Engineer: A phenylalanine sits on an exposed strand of our target, an AD domain-containing protein from Strongyloides. How does the 79-residue minibinder meet it?

The target is MDVNKIIELITIPVEIELENKTKVVGNVFSIDPETFNVIVAVFKNEDEIESIEFIPKMTIIEFKVLNKDDILEYPKACFKNKEFVNNLFEKLLPKKSSTKKFCKTDVIERQKELLKFLEVKKIQQVKVDPDSQAILIAKNFCINPPYEVDDIVCSMPHILKRMKSVLEPFYQSH

The starting binder is MIEYSSERAEKKLERFLALAERILEREKDPRAMREARELLRILAEAGGHGSIIFRFHFPSSLSPEEIRRIREIFDELTR

Predicted complex (target, then binder):
């Protein structure tokens, strides 16, 4: 099965027969193009998902695309258009950011607070890169604006773990 | 098959992730482990979307004793 056929199946209502003779009915959430393992969203009504089910390819005996004429006594799949189903799936996905909006003055103040925190903790070899405004600690640890936890760059896992522990009180209060 | 409701606190979801990793280590398809981890990561980040049930379907290659052992581990982790 090629990748284009897999992409076309996303959001589509299907019936999957498993090796234990049970059937899973729902809409395709994802199919891995290498393993063909399937993730299915099972509905309890037209617009509400009951379960997310992981189905290893090796458990699948039959994979059947459903249409409106295949509707049984009550649907466990949504037969609305792809955009509607995709919007429901997007509600399940995590939102990309807890967006604190940071204006330039807030970022500057956050830098000053973080530098002061590091000084109180007696962390040595702290510099600010004049071009990027990144806070550099020694040669291997970097915190980029706006200085959130996700802005930490460190290639050495032991140092990263130790510094995250040191920085935890700062991020808990801000 | 093991089911997990996301209506519970983060601690139970964290224990489910640990159990799912142990189940996947016994599966001979290493790509299934990557996919299950991605699903669990997505569901963990989405935890708080009400009472969505998460189901993992066991391959028949697992013996009844292996399934029972995994269920015992799951019960221990979610107690």
């Amino acid at each position: 099965m090629d990748v284009n056929k897999i992409i076309e199946l996303i959001t589509i209502p299907v019936e999957i027969e498993l090796e234990n003779k049970t059937k899973v009915v729902g809409n395709v959430f994802s199919i891995d193009p290498e393993t063909f393992n399937v993730i299915v969203a099972v509905f309890k009504n037209e617009d509400e998902i009951e379960s997310i089910e992981f189905i290893p390819k090796m458990t699948i005996i039959e994979f059947k695309v459903l249409n409106k004429d295949d509707i049984l006594e009550y649907p466990k799949a949504c037969f609305k258009n792809k955009e509607f189903v995709n919007n429901l799936f997007e509600k399940l996905l995590p939102k990309k950011s807890s967006t604190k909006k940071f204006c330039k003055t807030d970022v500057i103040e956050r830098q000053k607070e973080l530098l002061k925190f590091l000084e109180v903790k007696k962390i040595q070899q702290v510099k600010v890169d004049p071009d990027s405004q990144a806070i550099l600690i020694a040669k291997n640890f970097c915190i980029n604006p706006p200085y959130e936890v996700d802005d930490i760059v460190c290639s050495m896992p032991h140092i990263l773990k130790r510094m995250k522990s040191v920085l935890e009180p700062f991020y808990q209060s801000h | 098959m093991i089911e997990y409701s996301s209506e519970r606190a983060e601690k139970k979801l964290e224990r489910f992730l640990a159990l799912a990793e142990r189940i996947l280590e016994r599966e001979k398809d290493p790509r299934a482990m990557r996919e299950a981890r991605e699903l669990l990561r997505i569901l963990a980040e989405a935890g708080g979307h009400g009472s969505i049930i998460f189901r993992f379907h066991f391959p028949s290659s697992l013996s009844p004793e292996e399934i029972r052992r995994i269920r015992e581990i799951f019960d221990e982790l979610t107690r």

Analyst: Binder residues 53 to 56 form a strand that pairs with the one carrying target Phe54. Nothing here is assayed: structures and binding effects alike are computed.

Engineer: Will K28D, A46S, I53P and R55D let the binder engage more strongly?

Analyst: No, less strongly, by prediction, and no reliable pose emerges. Proline at binder 53 lacks the backbone NH used in strand pairing, and Asp55 replaces a salt-bridge partner of target Glu53 with a like charge. Either could be responsible.

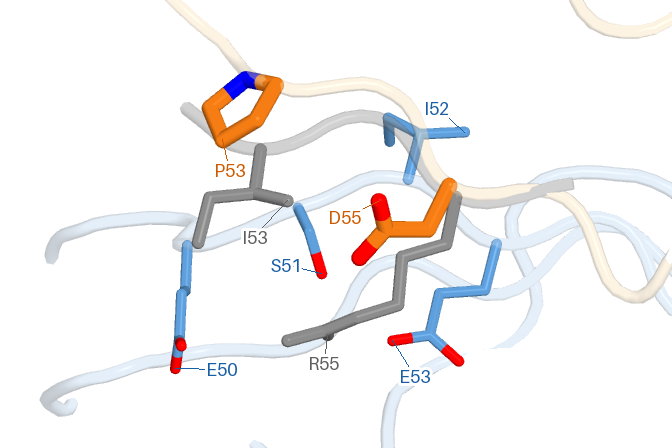
R55D and I53P near target Ile52 and Glu53, with old side chains gray, new ones orange and target residues blue. The close-ups each come from a single predicted structure, whose polar contacts are dashed; the text follows the consensus of the predictions, so the two can differ.

Engineer: Do A32G and I52L make a better binder?

Analyst: No, it is predicted to be no different. The pose shifts, binder Gly32 grazes target Thr35 and Asn37, and loop residue Leu52 extends its packing from target Ser51 to Ile49 and Ile52, without evident benefit.

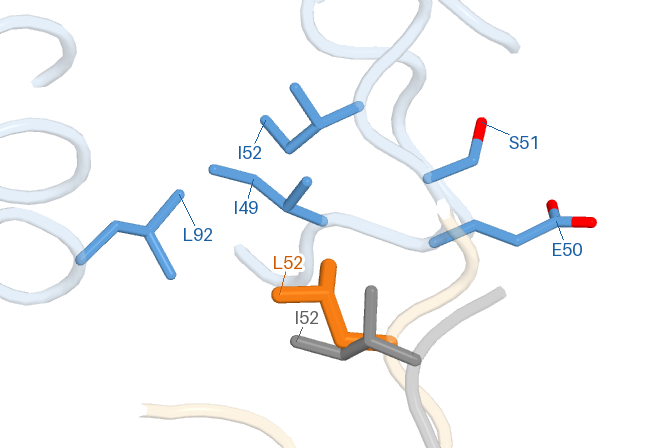
I52L near target Ile49, Ser51 and Ile52, with the old binder overlaid on the new pose.

Engineer: True or false: A32L with I53L strengthens binding.

Analyst: False; predicted binding is essentially unchanged. Leucine could keep binder Ile53's backbone bonds to target Glu50 and Ile52, but the pose is too uncertain to tell.

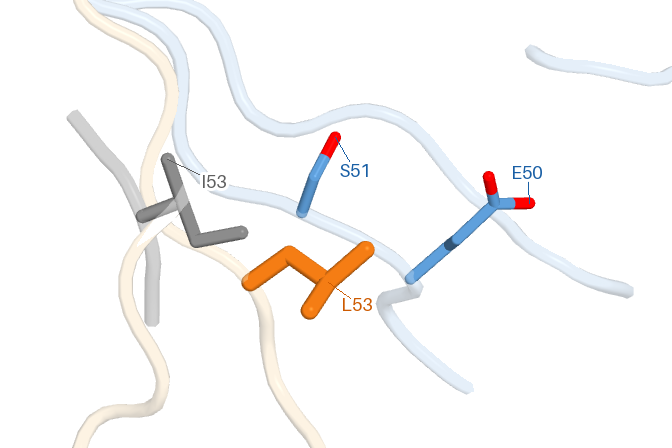
I53L beside target Glu50 and Ser51.

Engineer: Would L43K and P59D hurt binding?

Analyst: Yes, they are predicted to hurt. Binder Pro59 packs against target Met58 and Thr59, while Leu43 has no steady contact. Both become charged, possibly disturbing packing or the fold, though the variant has no dependable pose.

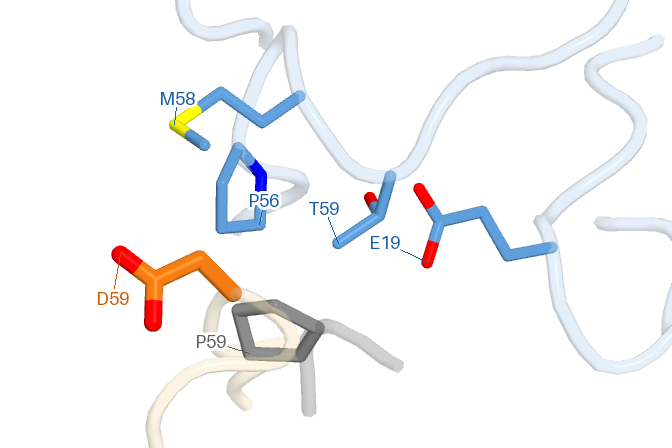
P59D near target Met58 and Thr59.

Engineer: Do R41E and R55K make it better or worse?

Analyst: Neither; the prediction stays comparable. Binder Lys55 loses the hydrogen bond to target Ser51 but keeps the strand pairing and the salt bridge to Glu53, so positive charge may suffice. Binder 41 stays clear of the target.

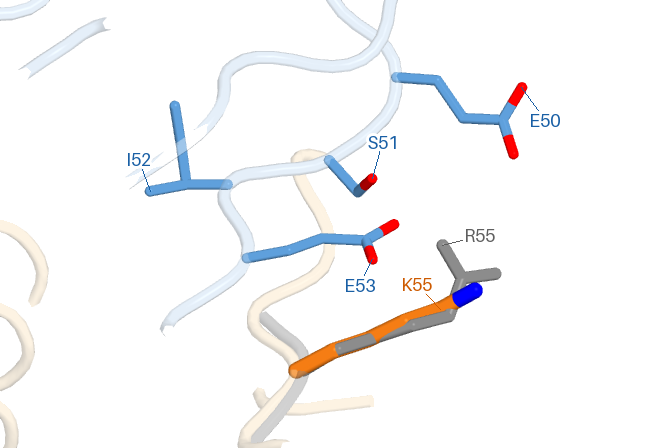
R55K beside target Ser51 and Glu53.

Engineer: What do E35L, L39F, R41A and A46N do to affinity?

Analyst: They raise predicted affinity, making this the incumbent. The pose shifts and the binder's second helix engages. Its Leu35 packs against target Asp32, Asn37, Val38, Ile39 and Phe54, and its Phe39 against target Ile39, Ile52, Glu53 and Phe54. Binder Asn46 hydrogen-bonds to target Leu92's backbone, and Ala41 brushes target Pro94. Covering hydrophobic surface plausibly helps, but no edit is isolated.

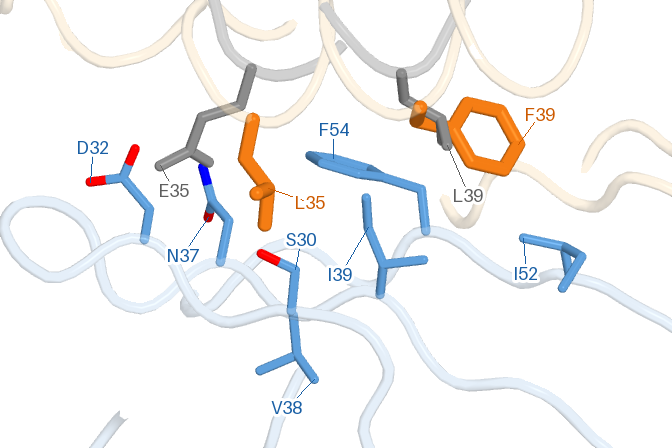
E35L and L39F near target Ile39, Ile52 and Phe54.

Engineer: Will F39Q, E45S, I53T and F54W strengthen its hold?

Analyst: No, the predicted hold is far weaker, with no trustworthy pose. Polar glutamine replaces binder Phe39 on the hydrophobic patch, a likely cost. The other edits alter residues touching target Pro94, Ser51 and Ile52, so blame may be shared.

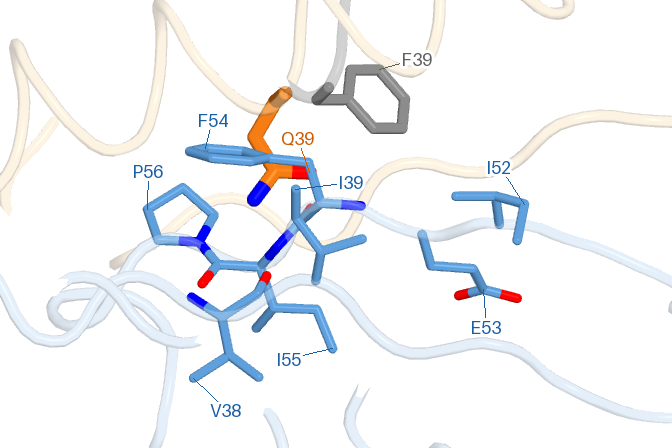
F39Q near target Ile39 and Phe54, with the variant overlaid on the earlier pose.

Engineer: Do F39D and F54V improve the binder?

Analyst: No, the model makes it worse and cannot place it confidently. Binder Asp39 would bring a charge onto target Ile39 and Phe54, and binder Val54 offers target Ile52 less surface.

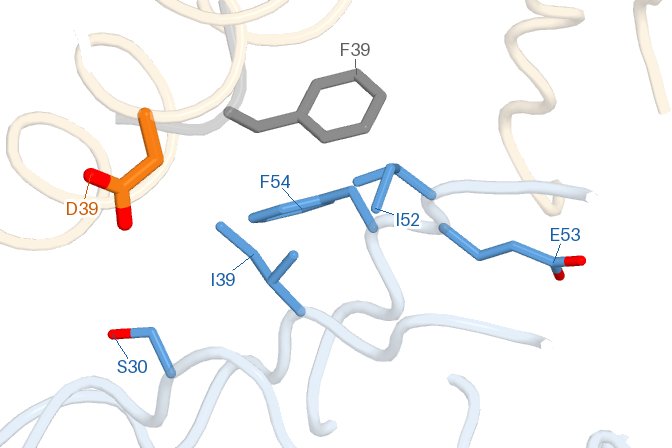
F39D near target Ile39 and Phe54, with the variant overlaid on the earlier pose.

Engineer: True or false: R31Y with E38Q strengthens binding.

Analyst: False; expect essentially no change. Binder 31 trades a salt bridge with target Glu34 for packing on Met58. Binder 38 moves its hydrogen bond from target Ser30 to Asp32. These exchanges may balance.

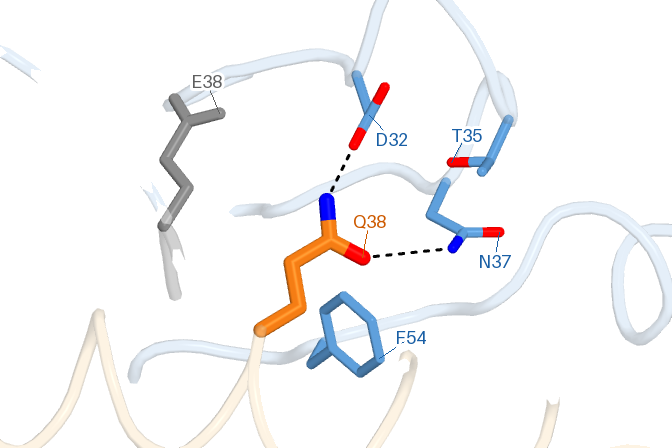
E38Q near target Asp32, with the old binder overlaid on the new pose.

Engineer: Would A36T, E38M, E45S and S61D hurt?

Analyst: No, the predictions show no real effect. Binder Thr36 still meets target Phe54, and Met38 swaps the bond to target Ser30 for packing on Phe29. Binder Ser45 only grazes target Pro94, Asp61 makes no steady contact, and Arg31 loses its salt bridge. The rim seems tolerant.

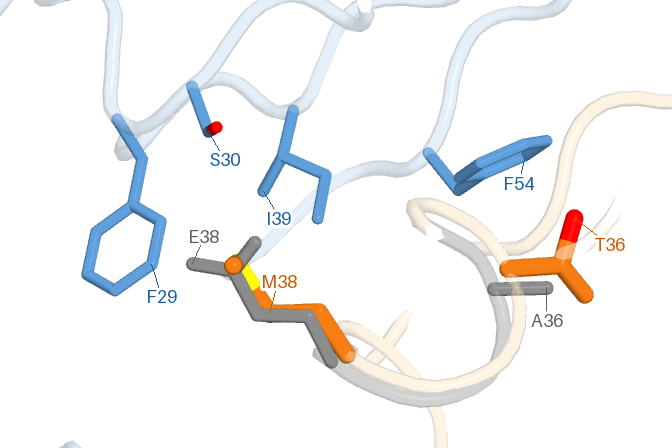
E38M and A36T near target Phe29 and Phe54, with the old binder overlaid on the new pose.

Engineer: Better or worse with R34Y and L35A?

Analyst: Neither; it is computed to be comparable. Binder Tyr34 gives up salt bridges to target Asp32 and Glu34, packing on the latter. Binder Ala35 touches less than leucine, but still reaches target Phe54 and adds a backbone hydrogen bond with Asp32. Bulk at 35 appears optional.

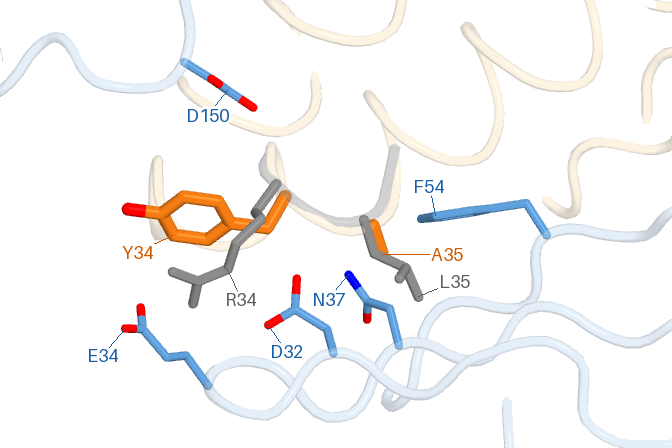
L35A and R34Y near target Asp32, Glu34 and Phe54, with the old binder overlaid on the new pose.

Engineer: What do Y4P, R34A, E38Q and E45A do to affinity?

Analyst: They leave predicted affinity alone. Binder Ala34 loses both salt bridges, again suggesting they are dispensable. Binder Gln38 keeps the bond to target Ser30, Ala45 still packs on target Pro94, and Pro4 stays off the interface.

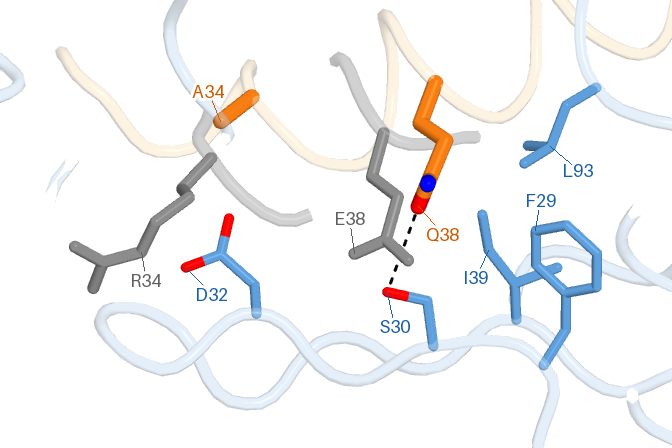
E38Q and R34A near target Ser30 and Asp32, with the old binder overlaid on the new pose.

Engineer: Will L24F and I73L tighten binding?

Analyst: Yes, binding is modelled as stronger, and this becomes the incumbent. In the binder's first helix, Phe24 reaches target Pro56 and Met58, nonpolar partners suited to a ring, where leucine had no steady contact. That is the likelier cause, though Leu73, off the interface, could act through the fold.

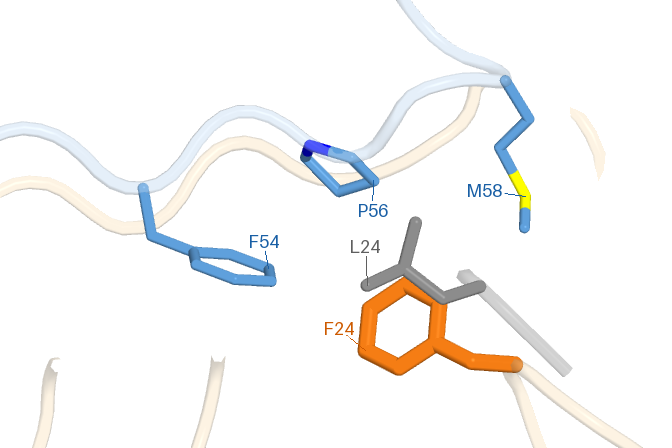
L24F beside target Phe54, Pro56 and Met58.

Engineer: Do E10Q, L35S, A41E and R55D make a better binder?

Analyst: No, a worse one, in the prediction. Binder Ser35 hydrogen-bonds to target Asn37 but loses packing on Val38 and Ile39, among others. Binder Asp55 keeps the strand pairing yet faces target Glu53 with a like charge. Since alanine at 35 is tolerated, polarity or repulsion seems likelier than lost bulk. Contacts at binder 10 and 41 are unchanged.

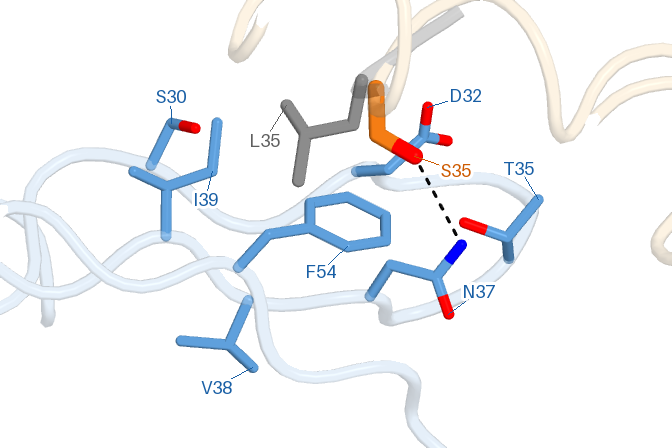
L35S near target Asn37, Val38 and Ile39.

Engineer: True or false: L35E with F39L strengthens binding.

Analyst: False; predicted binding gets weaker. Restoring these starting residues shifts the pose. Binder Glu35 bonds to target Asp32's backbone but sits near its negative charge, while binder Leu39 loses target Glu53 and Phe54. The pair evidently matters, though their shares are unknown.

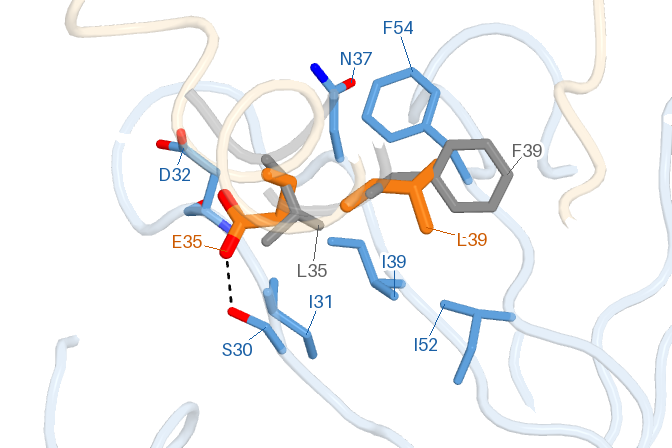
L35E and F39L near target Asp32 and Phe54, with the old binder overlaid on the new pose.

Engineer: Would E3D and A32G hurt?

Analyst: No, they are predicted to help greatly, giving a new incumbent. Binder Asp3 makes no steady contact. Gly32, like alanine, grazes target Thr35 and Asn37, and now Phe54 too. Binder Asp29 gains packing on target Thr35 and a hydrogen bond to Asn37. Losing a methyl may let the helix settle closer, but these contacts hardly explain so large a gain, and A32G with I52L brings none in the starting design.

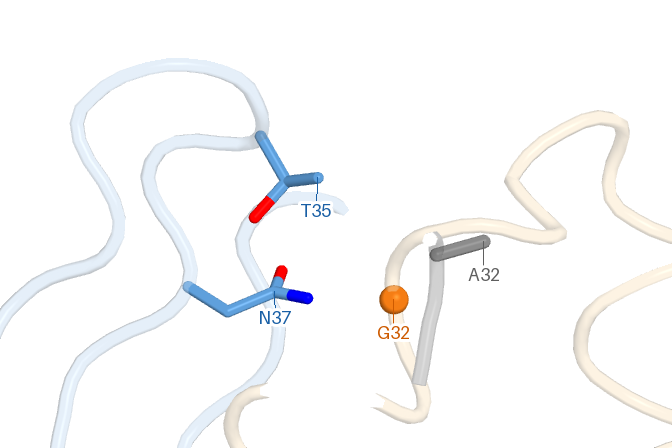
A32G beside target Thr35 and Asn37.

Engineer: Which design is best overall?

Analyst: That one, predicted to be far better than the start, with a confidently modelled interface. It carries E3D, L24F, A32G, E35L, L39F, R41A, A46N and I73L.

Its sequence is MIDYSSERAEKKLERFLALAERIFEREKDPRGMRLAREFLAILAENGGHGSIIFRFHFPSSLSPEEIRRIRELFDELTR

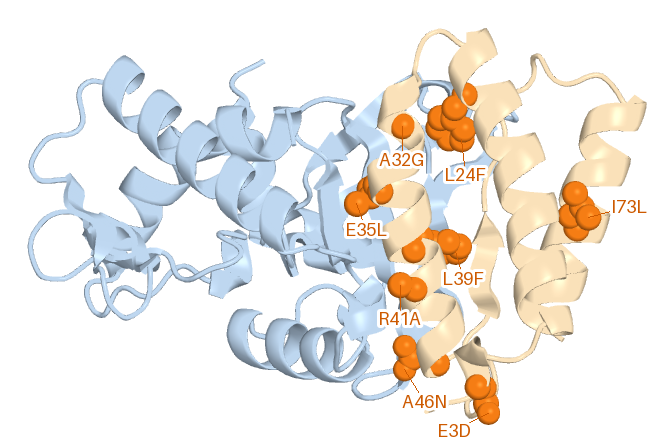
The final complex, target pale blue and binder pale orange, with side chains that differ from the start as orange spheres.

Engineer: So what does this target want?

Analyst: The predictions favor a binder strand paired with target residues 50 to 54, with arginine or lysine at binder 55 facing target Glu53. They favor hydrophobic cover around target Ile39 and Phe54: phenylalanine at binder 39, and leucine or alanine at 35. The best design also has Phe24 and Pro59 against target Met58, Gly32 near target Asn37, and Asn46 bonding to target Leu92. Binder positions 31, 34, 38 and 45 look permissive. Though these lessons come from combined edits, the predictions favor avoiding proline in the strand, aspartate at 55 or 59, and polar or acidic side chains at 35 and 39.